# Tuning a nanobody against a bacterial VapC toxin

The starting design is a nanobody that rests against its target, a bacterial type II toxin-antitoxin system VapC family toxin, mainly through CDR3. All structures and binding outcomes here are computed, not measured.

Target sequence: MVPLVLDASAAINIVLRSDRAGWLSSKLESSATVSVPDLFCPEVANTLWKYVRSGLLSREDALERYETAVRLADHFFSTEELTVEALAEGIQHSHAIYDLTYAVLARRTGSSVLTADRSFARLLEKMNVPVLLAP

Starting nanobody, numbered sequentially: EVQLVESGGGLVQPGGSLRLSCAASGFSISTYSMAWFRQAPGKEREFVAESDSGGSTRYGASVVGRFTMSRDDSKNTVYLQMNSLRAEDTAVYYCAALRLIRGALLLHYWGQGTLVTVSS

A model of the two together, with the target as the first chain:
């Protein structure tokens, strides 16, 4: 059983029940622990809000999906405590700082990152951080 | 090798009826919530019906009163009886198996889909 860091893209695919949801859900079921930076919460909320604005999701459904996404994580880590290292990595790799907070957390906790984002998966590989990318 | 195989789709006139079946193999449905979803061309997948492991059912607002879901755990199969069909029911219908993972009911398996076309 492998400890995981859960990326927001993976959580969104799970709670919106995409074609990739089954594969992602099975990785969560077989994992030891699931960790996220606390930035995860507003990131998921912002994505669900966009679905409501576009008419693809009702208000009640968005709130339910948000609560489900938060429940997927066992541990929430301070993004503030990750940010200096994330900034250093972001400068080196010319990549968004928010993604780097997940990578830094995974490195500190010995976790693999569960993600549906192919671009982020490529960054994780360059950083030698184990990644589980949704097919 | 887990499979969910839908059958019973086809062409039907408005006001008509169809019964879809979904046969599961590689696992027992008895501990799963089983569900039906549908996807019309160019649209997002829409929830249709769910039957939990205790036999309780719930339905999407667009189909309540017209569709009935049932399960037969001894045959490892779920059914969707679709009555009073309308043109907007035209879609590919997917069977799904969901289970409780980390306190949340998450989708675990999808079926291949069966096409239902409602047209004159």
């Amino acid at each position: 059983m492998v400890p995981l860091v859960l990326d927001a893209s993976a959580a969104i695919n799970i709670v919106l029940r995409s074609d990739r949801a089954g594969w992602l859900s099975s990785k969560l079921e077989s994992s030891a622990t699931v960790s996220v930076p606390d930035l995860f919460c507003p990131e998921v909320a912002n994505t669900l809000w966009k679905y409501v604005r576009s008419g693809l999701l009702s208000r009640e459904d968005a709130l339910e999906r948000y609560e489900t996404a938060v429940r997927l994580a066992d541990h929430f880590f301070s993004t503030e405590e990750l940010t200096v290292e994330a900034l250093a990595e972001g400068i080196q790799h010319s990549h968004a700082i928010y993604d780097l907070t997940y990578a830094v957390l995974a490195r500190r906790t010995g976790s693999s990152v569960l993600t549906a984002d192919r671009s982020f998966a490529r960054l994780l590989e360059k950083m030698n951080v184990p990644v589980l990318l949704a097919p | 090798e887990v499979q969910l195989v839908e059958s019973g789709g086809g062409l039907v006139q408005p006001g008509g009826s169809l019964r879809l079946s979904c046969a599961a193999s590689g696992f027992s449905i008895s501990t799963y919530s089983m569900a039906w979803f549908r996807q019309a061309p160019g649209k997002e997948r829409e929830f249709v019906a769910e039957s939990d492991s205790g036999g309780s059912t719930r339905y999407g607002a667009s189909v309540v009163g017209r569709f009935t879901m049932s399960r037969d755990d001894s045959k490892n199969t779920v059914y969707l009886q679709m009555n009073s069909l309308r043109a907007e029911d035209t879609a590919v219908y997917y069977c799904a198996a969901l289970r409780l993972i980390r306190g949340a009911l998450l989708l675990h398996y999808w079926g291949q889909g069966t096409l239902v076309t409602v047209s004159s």

The binder's Ile101 and Leu106 lie against the target helix bearing Ser25, Leu28 and Glu29, while its Arg99 and Arg102 form salt bridges with the target's Glu29 and Asp74. Framework residues Phe37, Arg45 and Trp110 meet the target loop from Arg17 to Asp19. Each variant is compared with the parent, the best design so far.

## 1. L98K and L106F

How should the L98K, L106F variant rank against the parent in predicted binding? Far below it. The binder's Leu98 only grazes target Arg17, while Leu106 nestles against target Ile14, Ser25 and Leu72. The variant has no reliable pose, perhaps from charge repulsion, crowding or both.

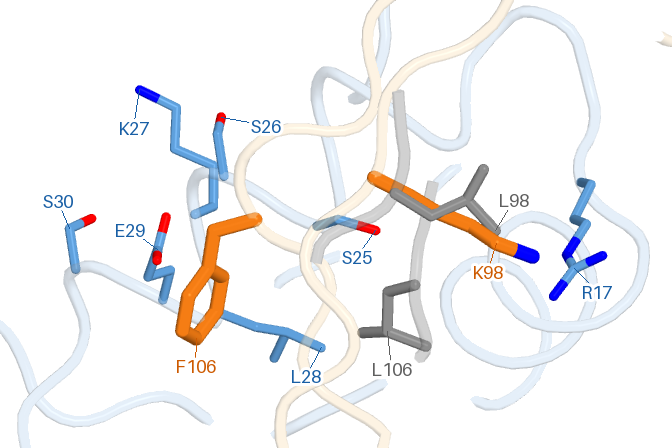
L98K and L106F laid onto the parent's pose near target Arg17 and Ser25, with old side chains gray, new ones orange and target residues blue. The close-ups each come from a single predicted structure, whose polar contacts are dashed; the text goes by what most predictions agree on, which may be fewer bonds.

## 2. L105M and L107F

Do L105M and L107F reduce predicted affinity? Yes, it falls sharply. The binder's Leu105 brushes target Arg17, and Leu107 leans on it while hydrogen-bonding through its backbone to target Ser25. No dependable pose remains. The ring may be too bulky, though either mutation could be responsible.

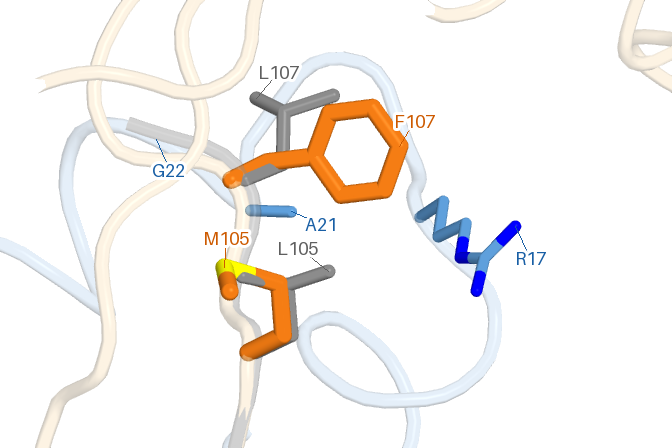
L105M and L107F with target Arg17, Ala21 and Gly22.

## 3. I101L and L107D

Is I101L with L107D a predicted upgrade for binding? No, it's a large downgrade, with no clear placement. The binder's Ile101 fits against target Ser25, Leu28 and Glu29, and leucine changes its branching. Aspartate could in principle pair with target Arg17, but gives up Leu107's nonpolar surface.

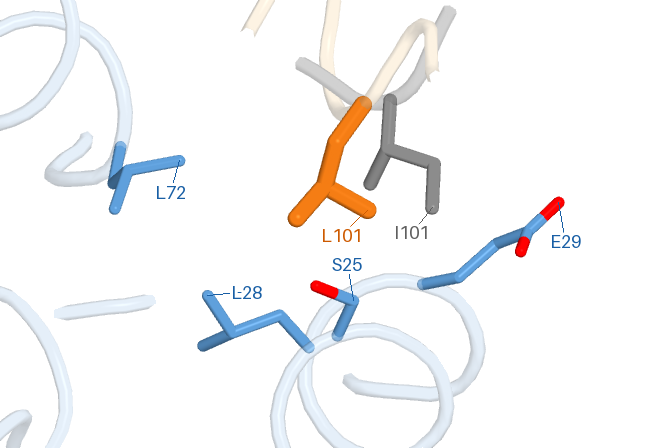
I101L with target Ser25, Leu28, Glu29 and Leu72.

## 4. R102F and G103F

Are R102F and G103F together predicted to be beneficial, detrimental or neutral? Strongly detrimental, leaving the pose uncertain. Besides pairing with target Asp74, the binder's Arg102 hydrogen-bonds to Ser31 and the Leu28 backbone and lies along Val34 and Leu72. Phenylalanine cannot supply those polar bonds, and replacing Gly103 adds bulk near target Arg71.

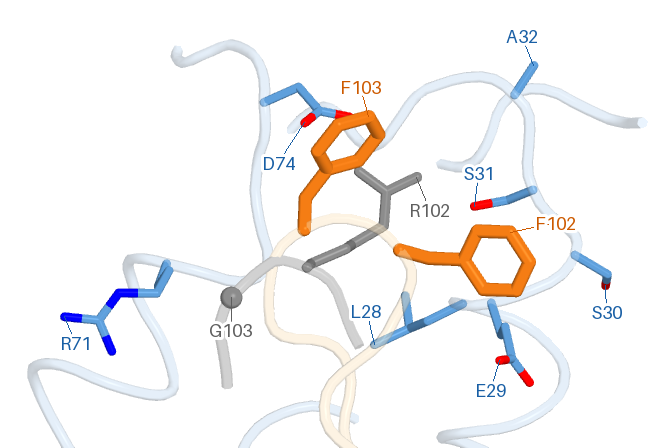
R102F and G103F laid onto the parent's pose near target Ser31, Arg71 and Asp74.

## 5. R102H

Does R102H weaken or strengthen the modelled grip? It weakens it greatly, and no convincing pose emerges. Histidine is shorter than arginine and mostly uncharged, so it probably cannot maintain the salt bridge to target Asp74.

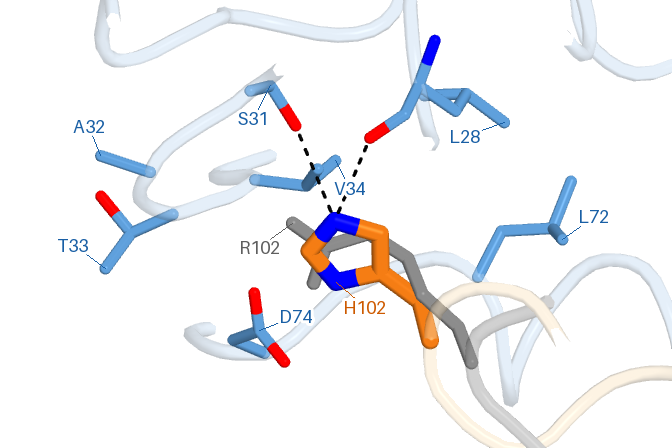
R102H with target Ser31, Val34, Leu72 and Asp74.

## 6. G103P

What does G103P do to predicted affinity? It lowers it steeply, and the placement becomes unreliable. The binder's Gly103 only skims target Arg71, so lost contact explains little. Proline may forbid a backbone shape needed beside Arg102.

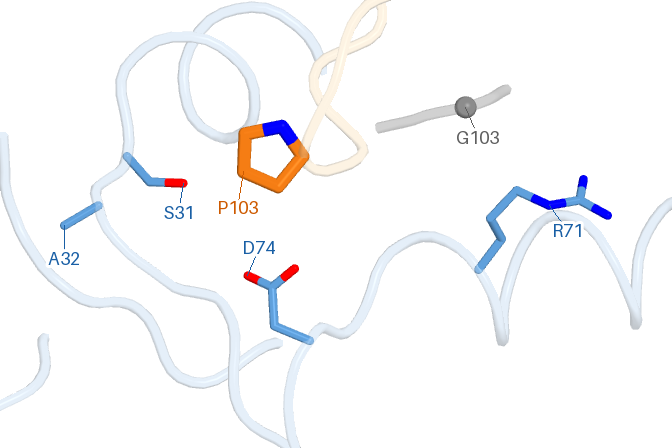
G103P laid onto the parent's pose near target Arg71 and Asp74.

## 7. I101K and L106F

Where does the I101K, L106F variant rank in computed binding? Far below the parent, with no settled pose. Binder residues Ile101 and Leu106 cover nonpolar surface at target Leu28, Ile14 and Leu72. A charge or a larger ring may suit that patch poorly, despite Glu29 nearby.

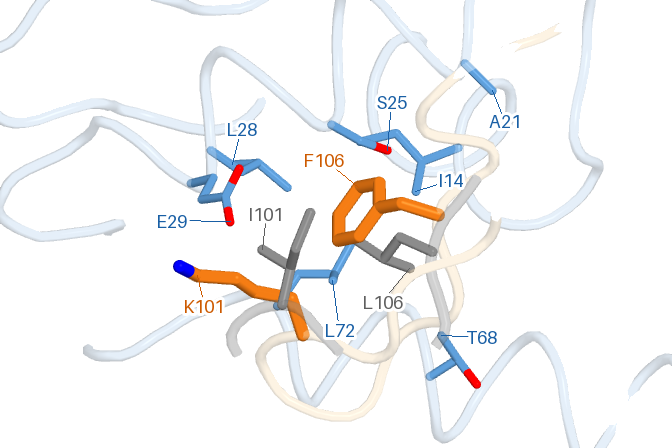
I101K and L106F laid onto the parent's pose near target Ile14, Leu28, Glu29 and Leu72.

## 8. L98Q and L107Q

Do L98Q and L107Q reduce expected affinity? Yes, it seems to decrease, and the pose is doubtful. Both binder leucines adjoin target Arg17, with Leu107 making the firmer contact. Polar glutamines may be poorer partners for that arginine's hydrocarbon stem.

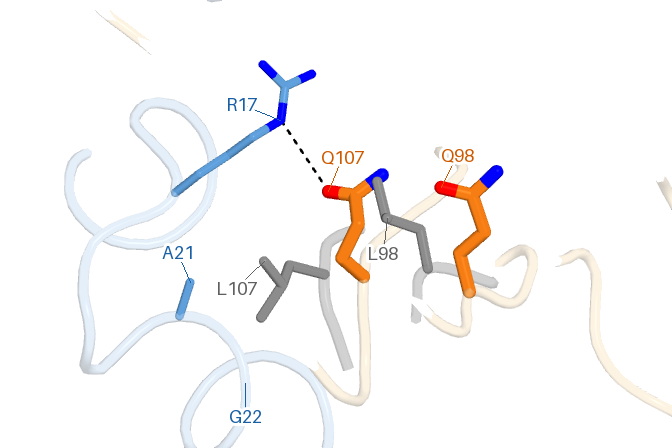
L98Q and L107Q with target Arg17, Ala21 and Gly22.

## 9. L107I

Is L107I an upgrade in predicted binding? Yes, and this variant becomes the parent. Isoleucine keeps the contact with target Arg17 and the backbone bond to Ser25. The binder's His108 gains a hydrogen bond to target Ser26, while Arg102 loses its bond to the Leu28 backbone. Branching nearer the backbone may seat the loop better.

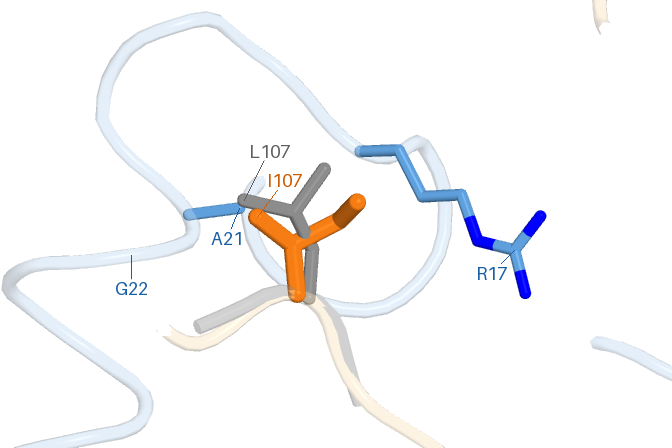
L107I with target Arg17, Ala21 and Gly22.

## 10. T31G and A104I

Which label fits T31G with A104I in the predictions: beneficial, detrimental or neutral? Neutral, so neither is kept. Binder position 31 has no lasting target contact either way. Ala104 grazes target Thr68 and Arg71, whereas isoleucine presses against Arg71 and Leu72, and the binder's Arg45 pairs with target Asp19. Losing the Arg102 contact with Leu72 and the His108 bond to Ser26 may offset this.

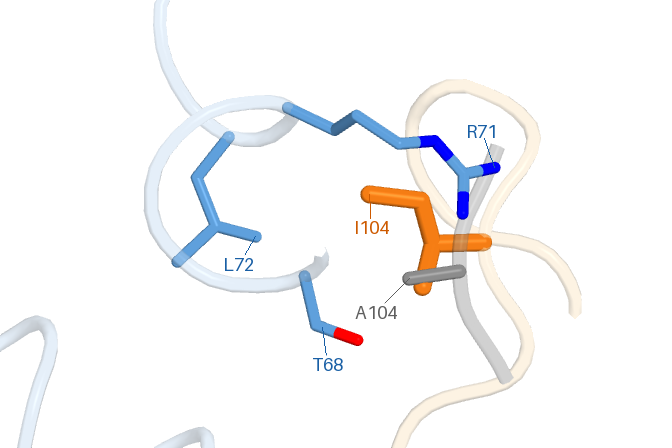
A104I with target Thr68, Arg71 and Leu72.

## 11. I107R

Does I107R weaken or strengthen the predicted hold on the target? It weakens it severely, leaving no trustworthy pose. A long, positive side chain replaces the binder's compact Ile107 next to target Arg17, so repulsion and poor fit are both plausible.

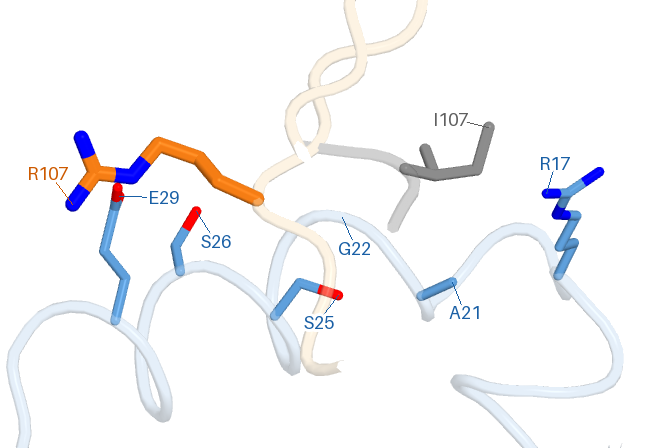
I107R laid onto the parent's pose near target Arg17, Gly22 and Ser25.

## 12. A104I and H108F

What do A104I and H108F do to computed affinity? They raise it, and both are carried forward. The binder's Ile104 now rests against target Thr68, Arg71 and Leu72. Phe108 trades histidine's hydrogen bonds to target Ser26 and Glu29 for ring contact with both and with Ser25.

Elsewhere, the binder's Arg45 pairs with Asp19, Ile101 leaves Ser25, and Arg102 drops its Ser31 bond. The earlier neutral pair containing A104I hints that Phe108 helps, but neither mutation is tested alone.

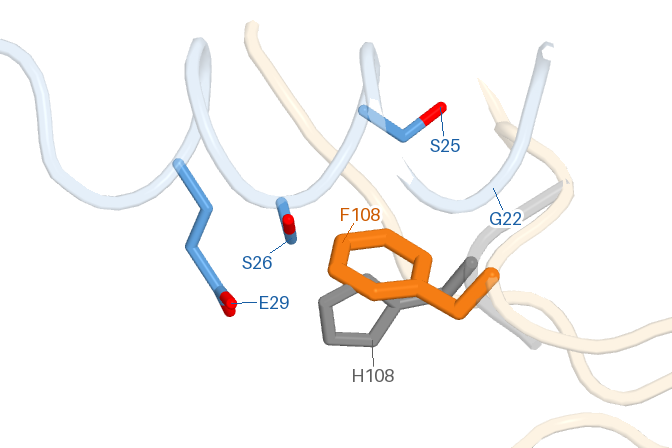
H108F with target Ser25, Ser26 and Glu29.

## 13. R102G and L106F

How does the R102G, L106F variant rank in modelled binding? Far below the parent, without a credible pose. Glycine removes the binder side chain that reaches target Val34, Leu72 and Asp74, while phenylalanine may crowd Leu106's place against Ile14 and Ser25.

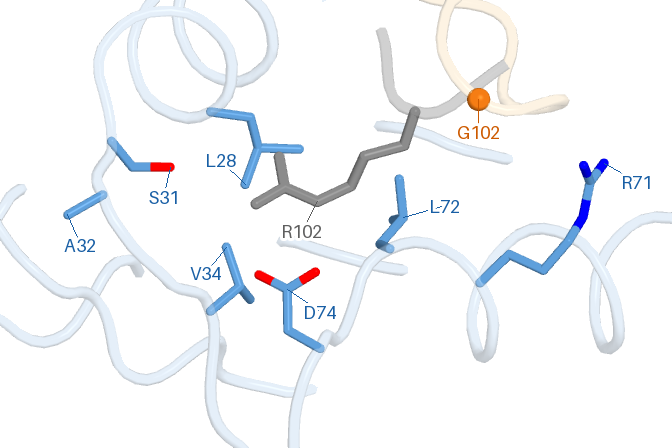
R102G laid onto the parent's pose near target Val34, Leu72 and Asp74.

## 14. R99H and L106F

Do R99H and L106F reduce predicted affinity? Yes, markedly, and the pose is unresolved. Histidine is a poor substitute in the salt bridge from binder Arg99 to target Glu29. Every variant carrying L106F fares badly, but always with a second mutation, so its share is unknown.

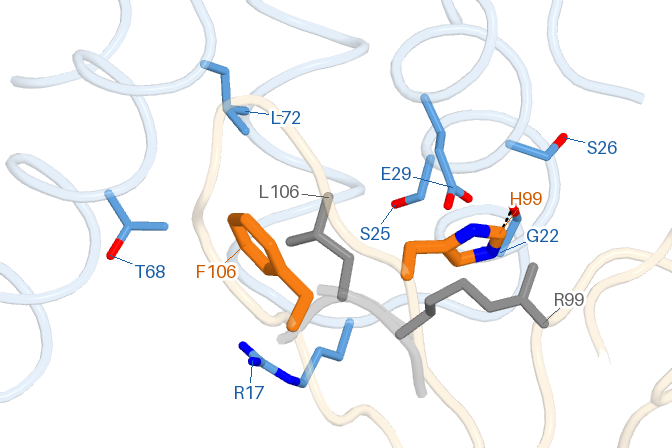
R99H and L106F with target Ser25, Glu29 and Leu72.

## 15. S33T and I101V

Is S33T with I101V an expected upgrade for binding? Yes, and the variant is the new parent. Binder position 33, in CDR1, makes no persistent target contact before or after. Val101, smaller but branched like isoleucine, still meets target Leu28 and Glu29. These unchanged contacts do not explain the gain.

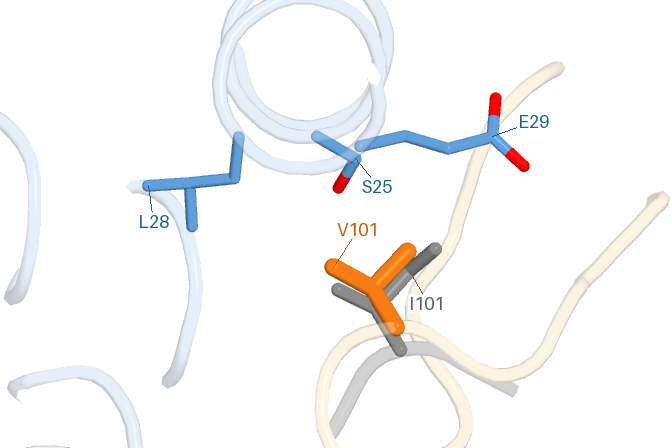
I101V with target Ser25, Leu28 and Glu29.

## 16. R102M and F108H

Is R102M with F108H predicted to be beneficial, detrimental or neutral? Highly detrimental, with no firm placement. In this parent, the binder's Arg102 bonds to target Ser31, Asp74 and the Leu72 backbone, and methionine offers length without that polar tip. Histidine also replaces Phe108 against the target helix, although earlier parents accommodate it.

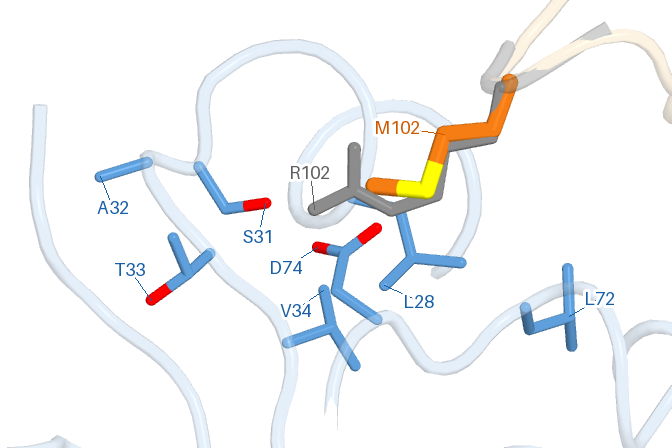
R102M laid onto the parent's pose near target Ser31, Leu72 and Asp74.

## 17. L106T and F108T

Do L106T and F108T weaken or strengthen the computed grip? They weaken it drastically, and the pose becomes uncertain. Small, polar threonines probably cover too little of the target, where binder Leu106 meets Ile14, Ser25 and Leu72, and Phe108 spans Ser25, Ser26 and Glu29.

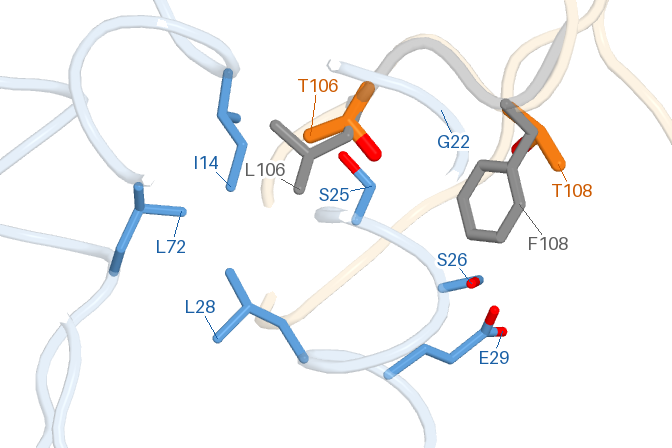
L106T and F108T with target Ile14, Ser25, Glu29 and Leu72.

## 18. I104L and F108W

What do I104L and F108W do to predicted affinity? They lower it substantially. The binder's Leu104 keeps isoleucine's contacts with target Thr68 and Arg71 and adds Leu72, while Trp108 touches the same residues as phenylalanine. The contacts do not account for the drop.

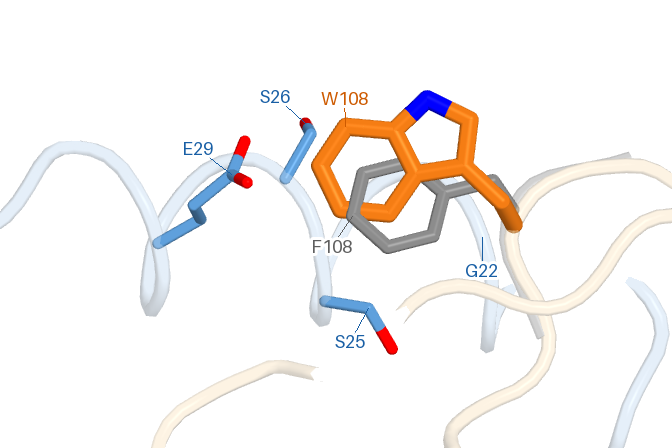
F108W with target Ser25, Ser26 and Glu29.

## What this target wants

The best design is variant 15, carrying S33T, I101V, A104I, L107I and H108F. It has a confidently modelled interface and is predicted to bind far better than the start.

Final sequence: EVQLVESGGGLVQPGGSLRLSCAASGFSISTYTMAWFRQAPGKEREFVAESDSGGSTRYGASVVGRFTMSRDDSKNTVYLQMNSLRAEDTAVYYCAALRLVRGILLIFYWGQGTLVTVSS

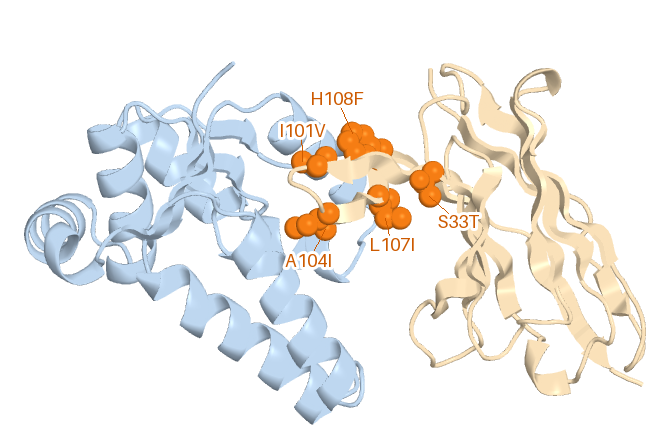
The final complex, with the target pale blue, the binder pale orange and side chains that differ from the start as orange spheres.

The predictions favor a CDR3 with arginine at 102, reaching target Asp74 and Ser31, and arginine at 99, facing Glu29. Around these they favor closely fitted nonpolar side chains: Val101 against target Leu28, Ile104 against Thr68 and Arg71, Leu106 against Ile14 and Leu72, Ile107 against Arg17, and Phe108 against Ser25, Ser26 and Glu29. The binder's Phe37 and Trp110 add framework contact with target Arg17.

On evidence from single mutations, the predictions disfavor histidine at binder position 102, proline at 103 and arginine at 107. Paired mutations argue more tentatively against any other replacement of Arg99 or Arg102, against larger rings at 106 to 108, and against polar or charged side chains at the nonpolar positions.